Side-chain changes in an antibody Fv against an aldehyde-activating protein

The target, an aldehyde-activating protein from Pseudomonadota: MITGSCLCGEVSYEMEESKAGSAFHCHCSDCKKVTGSGKATVVEISENDIEIFGKCKTFEKLGSDGSHVRRAFCPICGSQMFTFVRENVGALFVKVGTMDCSSWIRPVATCWASSASPWSPPDENIKTYQGNPPPG

The starting Fv: VH: QITLKESGPTLVKPTQTLTLTCTVSGFKLSLFSVHWIRQPPGKALEWLGVIRSRGETTYNAAFMSRLTITKDNSKNQVVLTMNNMDPVDTATYYCARNLHVIYYLFYWGQGTLVTVSS VL: DIQMTQSPSSLSASVGDRVTITCKASQDIDTELAWYQQKPGKAPKLLIYDAIFRNTGVPDRFSGSGYGTDFTFTISSLQPEDIATYFCQQGYEEPLTFGQGTKLEIK

This is the structural model for those sequences.
Amino acid sequence: MITGSCLCGEVSYEMEESKAGSAFHCHCSDCKKVTGSGKATVVEISENDIEIFGKCKTFEKLGSDGSHVRRAFCPICGSQMFTFVRENVGALFVKVGTMDCSSWIRPVATCWASSASPWSPPDENIKTYQGNPPPG
Amino acid sequence: QITLKESGPTLVKPTQTLTLTCTVSGFKLSLFSVHWIRQPPGKALEWLGVIRSRGETTYNAAFMSRLTITKDNSKNQVVLTMNNMDPVDTATYYCARNLHVIYYLFYWGQGTLVTVSS
Amino acid sequence: DIQMTQSPSSLSASVGDRVTITCKASQDIDTELAWYQQKPGKAPKLLIYDAIFRNTGVPDRFSGSGYGTDFTFTISSLQPEDIATYFCQQGYEEPLTFGQGTKLEIK
């Protein structure tokens, strides 16, 4: 069982590793602004495969592909926890940095390498896209 | 498709106990909270309480002395029990689900009208 | 408990009119307010959450604004199918509480 939480512990979650989808890095400007870092790293999971405790606040912004990206964060400590996409109902993306043990995470791709900062370059060992991966 | 459906008696006598069942589909009760809300005819919605993924409950203080919410995850059922019914408890009773971490009710049952009279 | 006070309690307007409904919280709730539509005999339908965000499938003519204690719901161009009662709801703390509703009629 995989567990994680925000910095203050008010928001937490539990999930099974076997239920996790793909993990990836994103260097887009929105991900940099939201994390205050060179990228975000996320893993996909179905809402029916994760138990979440506590209350988040959300912020919604249009992504580069026209989708409505809703980012959930702890209202007490500000930790970014989850990303939801309104057009992809039932899926969510967990911010890997919130996991208690994340050594099992194997990112399959890096997105938006064209926006990567020189001080935080894309990982050379991971498939890299200059923007979003092609559909399909 | 996420659905919730309330069932139970539509007529209850004063002092009797009301038992309503919310049957859910399209999500796991082991992962989501379910709320009960009622609406007296022509009046505002009143939140009654919530049962969370692990069975923890929180009740509106106005009702907590006579209100119990339980669930059976394997049967996809959430049960409302309200003791000592009175004519003022006549209302449409709804079960509803919020999204994971925000306290807004995105999915509602159709509601069931419960009339309390002799 | 946080009290939600809505005004007006009823409103009559013509098709095409701009309609505005207000909701006041008894304490600061930041942006944690929702707006619901309820048609006669039906369950409420969530239109706006977190004061400004439209739920899936909600037409662009519906919008919300506000922060703190004072919130506004707007229908930019009233349509015949918008006949309903509209409620605000705070999501800041339990117990969840609702405004008394605004009944909207079309002339």

The site is a set of strands and adjoining loops. The heavy chain (HC) covers an acidic patch around Glu47, Asp49 and Glu51, and reaches Ile52 and Cys56 through CDR-H3. The light chain (LC) faces Lys55, Lys57, Thr58, Glu60 and Arg70. Residues without HC or LC are the target's, and numbering is sequential along each chain. All structures and outcomes here are computed, not measured.

1. We begin with HC tyrosine 103 to arginine, in CDR-H3, where the ring lies against Lys55. This design seems, in prediction, to bind about as strongly as the start, which remains the working design. Arginine still touches Lys55, though LC Gly91 loses its backbone hydrogen bond to that lysine. Flexible side chains may make the like charges tolerable.

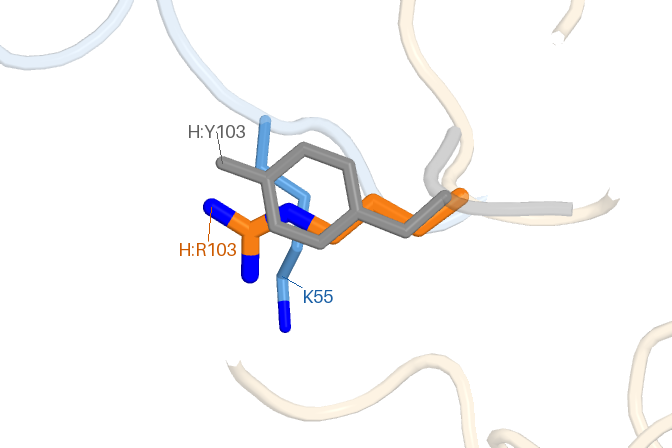
HC tyrosine 103 (gray) to arginine (orange), with target Lys55 (blue). Here and below, any dashes link polar atoms that lie close in one sampled model; the discussion ignores those that don't recur across predictions.

2. HC serine 53 to arginine replaces a small CDR-H2 residue hydrogen-bonded to Glu51. With this change, the modelled complex weakens greatly. No reliable binding position emerges, so I can only infer that arginine is too bulky, however suitable its charge.

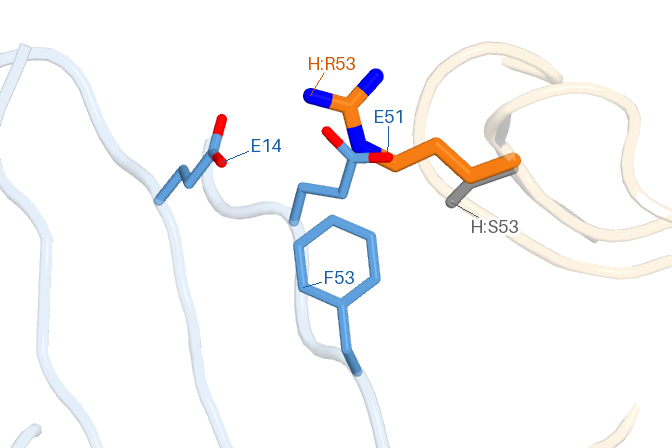
HC serine 53 to arginine, overlaid on the earlier pose, with target Glu14, Glu51 and Phe53.

3. HC isoleucine 102 to arginine alters a CDR-H3 residue that grazes Cys56 and Thr58. Here the prediction is much worse binding. The Fv cannot be placed with confidence, but a long cation may fit poorly so near Arg70.

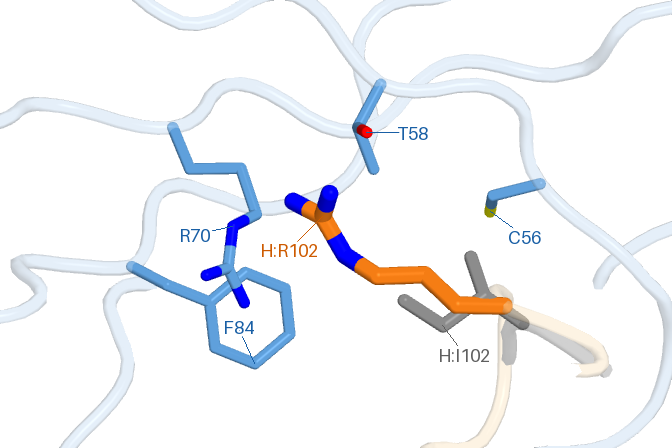
HC isoleucine 102 to arginine, overlaid on the earlier pose, with target Cys56, Thr58, Arg70 and Phe84.

4. LC tyrosine 92 to arginine falls in CDR-L3, where the backbone hydrogen-bonds to Lys55. Predicted binding appears about level with the working design, so tyrosine stays. The bond survives, presumably because it needs no particular side chain.

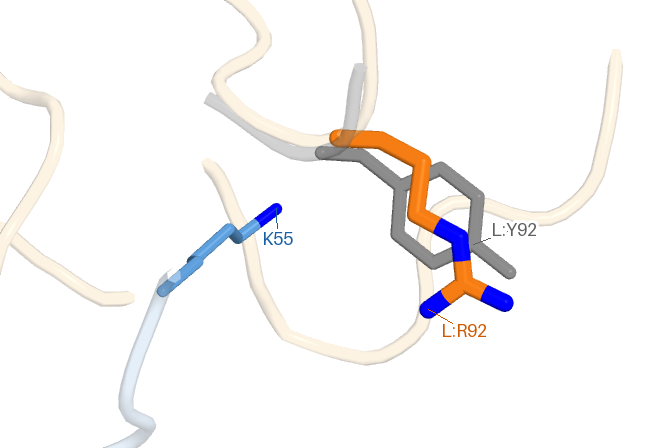
LC tyrosine 92 to arginine, with target Lys55.

5. HC leucine 99 to aspartate replaces a CDR-H3 residue that only brushes Arg70. Owing to this change, the computed complex strengthens, and this becomes the working design. Aspartate forms a salt bridge with Arg70, which gives up its hydrogen bond to LC Tyr49, while HC His100 gains contact with Phe84. The charge pairing probably drives the gain.

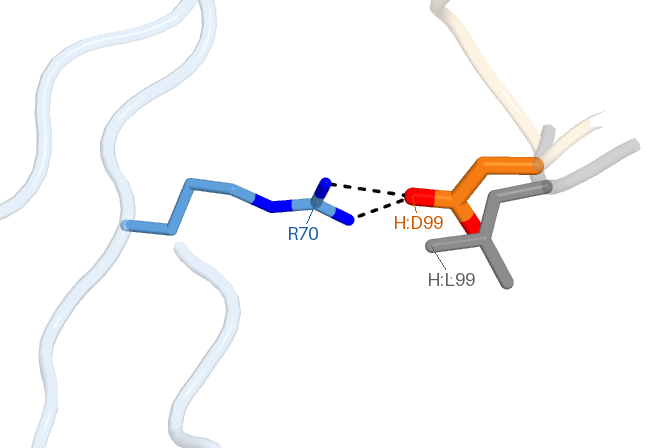
HC leucine 99 to aspartate, with target Arg70.

6. LC threonine 31 to asparagine changes a CDR-L1 residue hydrogen-bonded to Lys57. The verdict is better predicted binding, and the change is carried forward. Asparagine keeps the bond, LC Glu32 gains a salt bridge to Lys57, and LC Tyr49 bonds to Arg86, although LC Phe53 leaves Phe59. The benefit may come from these neighbors resettling.

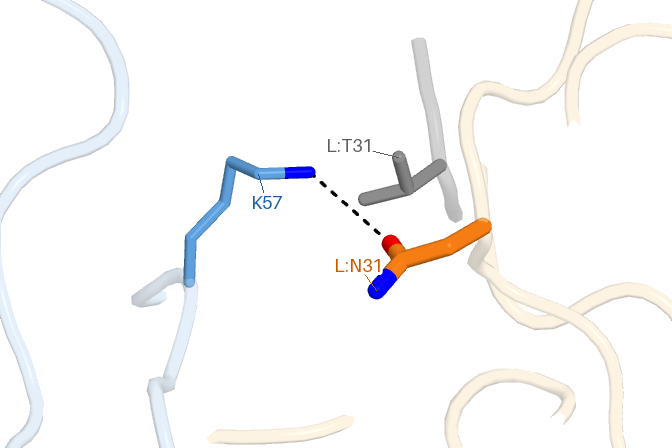
LC threonine 31 to asparagine, with target Lys57.

7. HC phenylalanine 32 to histidine swaps the CDR-H1 ring resting on Glu47. In the model, this design seems to bind less strongly than the working design. Histidine scarcely reaches Glu47, HC Arg54 loses its packing against Glu51, and LC Asn31 releases Lys57. The smaller, polar ring probably supports this edge less well.

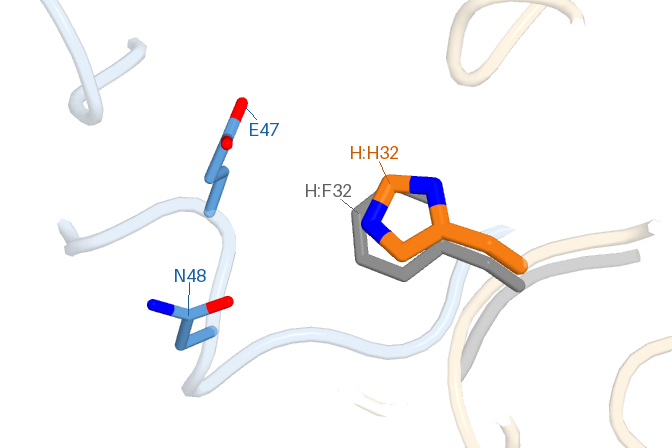
HC phenylalanine 32 to histidine, with target Glu47 and Asn48.

8. HC arginine 54 to phenylalanine replaces a CDR-H2 residue that pairs with Glu14 and Glu51 and lies against Phe53. As a result, the predicted complex weakens. Only the Phe53 contact remains, suggesting that packing cannot replace positive charge beside these acids.

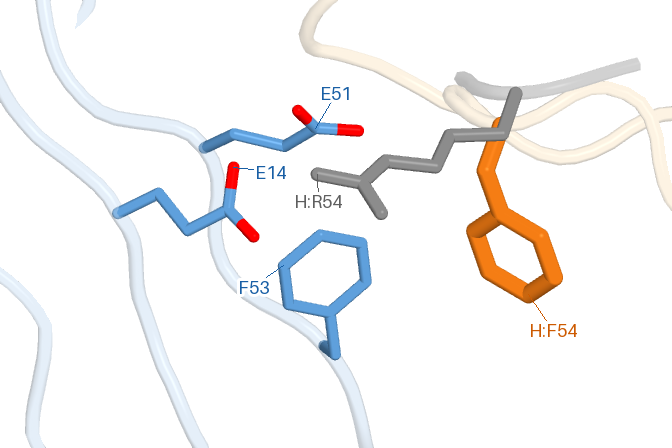
HC arginine 54 to phenylalanine, with target Glu14, Glu51 and Phe53.

9. LC aspartate 30 to tryptophan exchanges a CDR-L1 acid salt-bridged to Lys57. What comes out is worse computed binding. Tryptophan finds no lasting contact, and the lost charge pair apparently outweighs contacts gained by HC His100 and LC Tyr49.

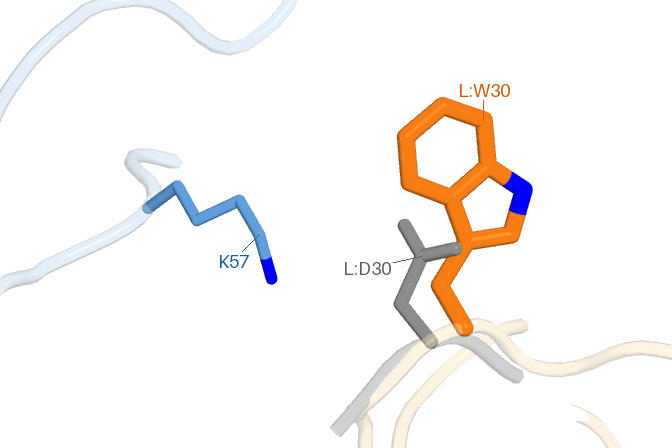
LC aspartate 30 to tryptophan, with target Lys57.

10. HC serine 30 to lysine lengthens a CDR-H1 residue that just skims Glu51. Modelled binding looks much like the working design's, and the change is not kept. HC Lys28 gains contact with Asn48, but the new lysine hardly engages Glu51, so its charge probably faces solvent.

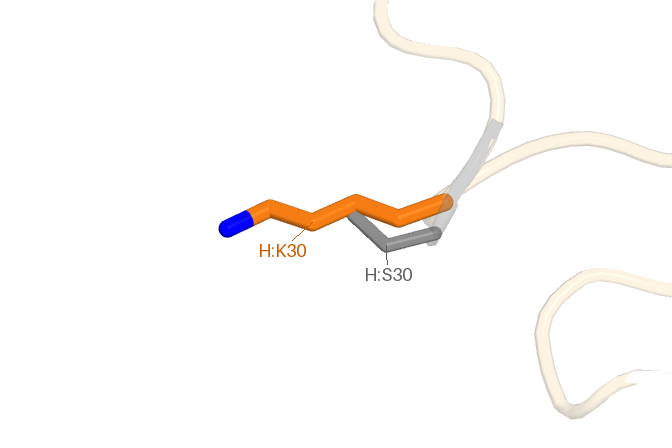
HC serine 30 to lysine, with no target residue near enough to draw.

11. LC aspartate 50 to glycine removes a CDR-L2 side chain hydrogen-bonded to Thr58. With glycine there, the computed complex weakens. The position loses steady contact, LC Asn31 and LC Glu32 lose their bonds to Lys57, and HC Lys28 its bridge to Asp49. Glycine may loosen the loop and shift the whole fit.

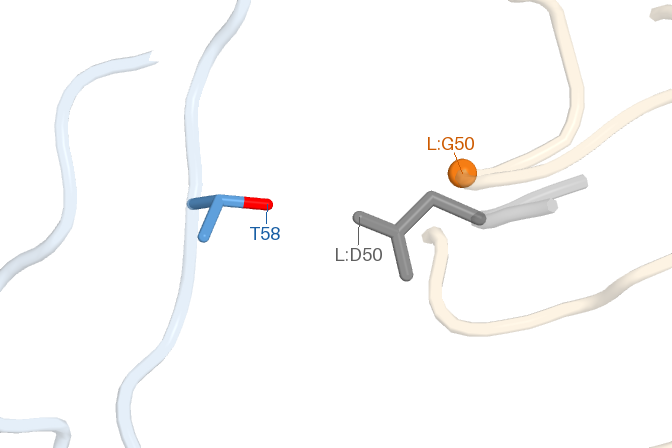
LC aspartate 50 to glycine, with target Thr58.

12. HC valine 101 to glutamate alters a CDR-H3 residue nestled among Ile52, Cys56, Phe82 and Phe84, its backbone bonded to that of Cys56. The prediction here is far worse binding. The backbone bond holds, but contact with Ile52 and Phe82 goes, as do the HC Lys28–Asp49 and LC Glu32–Lys57 salt bridges. Burying a charge in this hydrophobic pocket is probably costly.

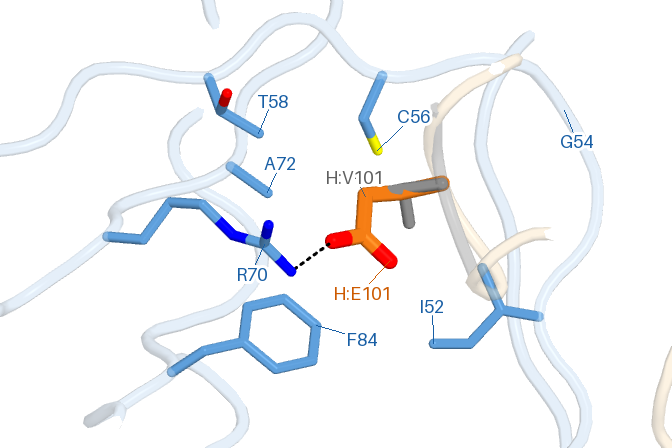
HC valine 101 to glutamate, with target residues including Ile52, Cys56 and Phe84.

13. LC glutamate 32 to glutamine neutralizes the CDR-L1 acid bridging Lys55 and Lys57. This design appears, by computation, to bind less strongly than the working design. Glutamine hydrogen-bonds only to Lys55, and LC Asn31 loses Lys57 too. Since the shape is similar, charge is the likely difference.

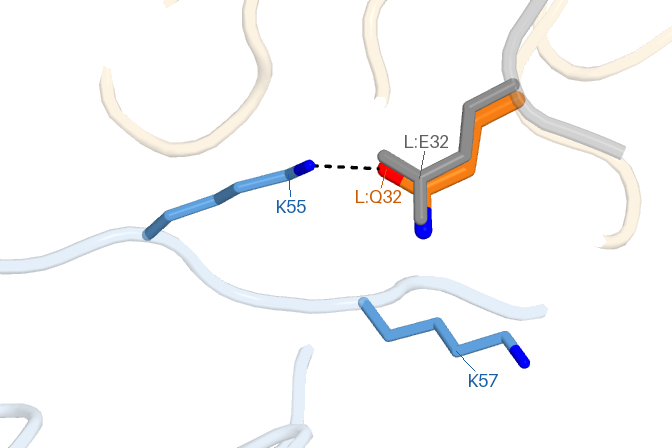
LC glutamate 32 to glutamine, with target Lys55 and Lys57.

14. LC aspartate 50 to tyrosine puts a ring where the acid bonds to Thr58. Owing to this change, the modelled complex weakens sharply. Tyrosine bonds to the Cys56 backbone and lies against Lys57 and Thr58, but the LC Glu32–Lys57 and LC Tyr49–Arg86 links break. Its bulk probably disturbs the neighboring pairs.

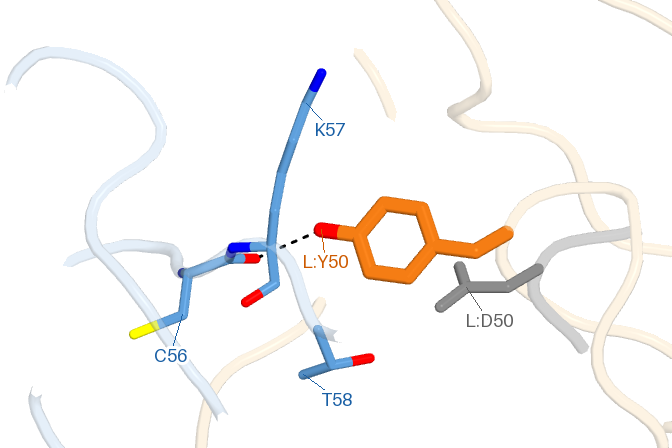
LC aspartate 50 to tyrosine, with target Cys56, Lys57 and Thr58.

15. HC isoleucine 102 to threonine changes a residue in light contact with Cys56, Thr58 and Arg70. The upshot is far better predicted binding, making this the working design. Threonine touches them just as lightly, but HC His100 now packs against Ile50 and bonds to its backbone, and LC Tyr49 rests on Arg70. LC Asn31 and LC Glu32 lose their bonds to Lys57. A smaller, polar residue may let CDR-H3 seat better, though the contacts hardly explain so large a gain.

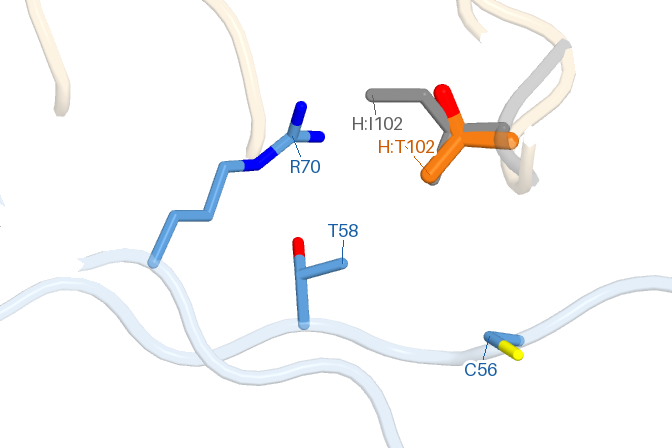
HC isoleucine 102 to threonine, with target Cys56, Thr58 and Arg70.

16. HC valine 101 to tryptophan enlarges the side chain held by Ile52, Cys56, Phe82 and Phe84. Predicted binding looks far weaker than the working design's. Tryptophan reaches Thr58, Ala72 and Leu92 but loses Phe84, and HC His100 comes away from Ile50 and Phe84. The ring probably overfills the pocket.

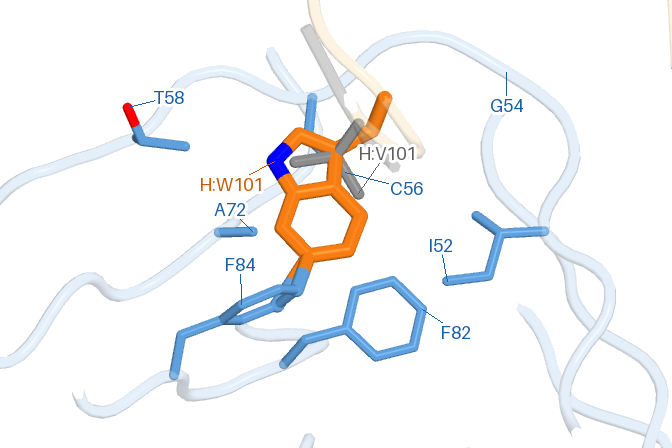
HC valine 101 to tryptophan, with target residues including Ile52, Cys56, Ala72, Phe82 and Phe84.

17. LC aspartate 50 to serine shortens the side chain bonded to Thr58. With this change, the computed complex holds about as before, and aspartate stays. Serine merely grazes Thr58, so, given glycine and tyrosine, a small side chain seems to matter more than the bond or charge.

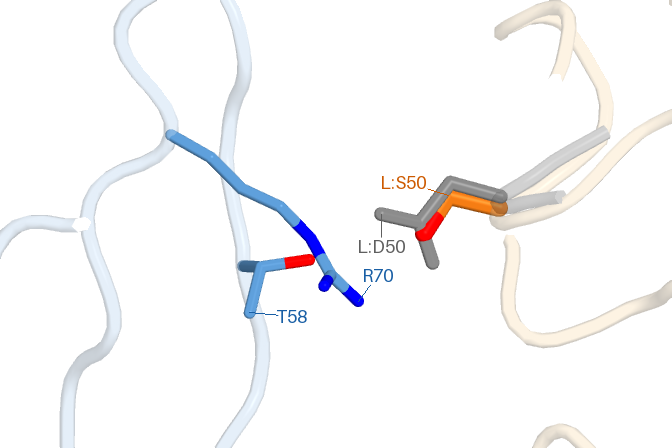
LC aspartate 50 to serine, with target Thr58 and Arg70.

The best overall is design 15, predicted to bind far better than the start, with a confidently modelled interface. It carries HC leucine 99 to aspartate, LC threonine 31 to asparagine and HC isoleucine 102 to threonine.

Its sequence: VH: QITLKESGPTLVKPTQTLTLTCTVSGFKLSLFSVHWIRQPPGKALEWLGVIRSRGETTYNAAFMSRLTITKDNSKNQVVLTMNNMDPVDTATYYCARNDHVTYYLFYWGQGTLVTVSS VL: DIQMTQSPSSLSASVGDRVTITCKASQDIDNELAWYQQKPGKAPKLLIYDAIFRNTGVPDRFSGSGYGTDFTFTISSLQPEDIATYFCQQGYEEPLTFGQGTKLEIK

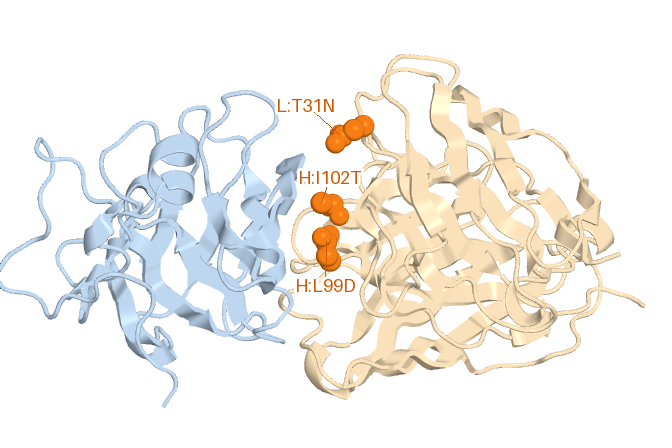
The final complex, with the target pale blue, the Fv pale orange and the changed side chains as orange spheres.

For this target, the predictions favor a compact CDR-H3: an acid at HC 99 facing Arg70, a modest hydrophobic residue at HC 101 in the Ile52–Phe82–Phe84 pocket, and a small polar one at HC 102, with HC His100 seated against Ile50. Around it they favor matched charges, with HC Arg54 against Glu14 and Glu51, and acids at LC 30 and LC 32 against the Lys55–Lys57 patch. They also prefer phenylalanine at HC 32, asparagine at LC 31, serine at HC 53, and aspartate or serine at LC 50.

HC 30, HC 103 and LC 92 accept a basic residue without predicted benefit. The changes to avoid are removing the matched charges, burying an acid at HC 101, placing glycine at LC 50, and putting large side chains at HC 53, HC 101, HC 102 or LC 50, even when they make new contacts.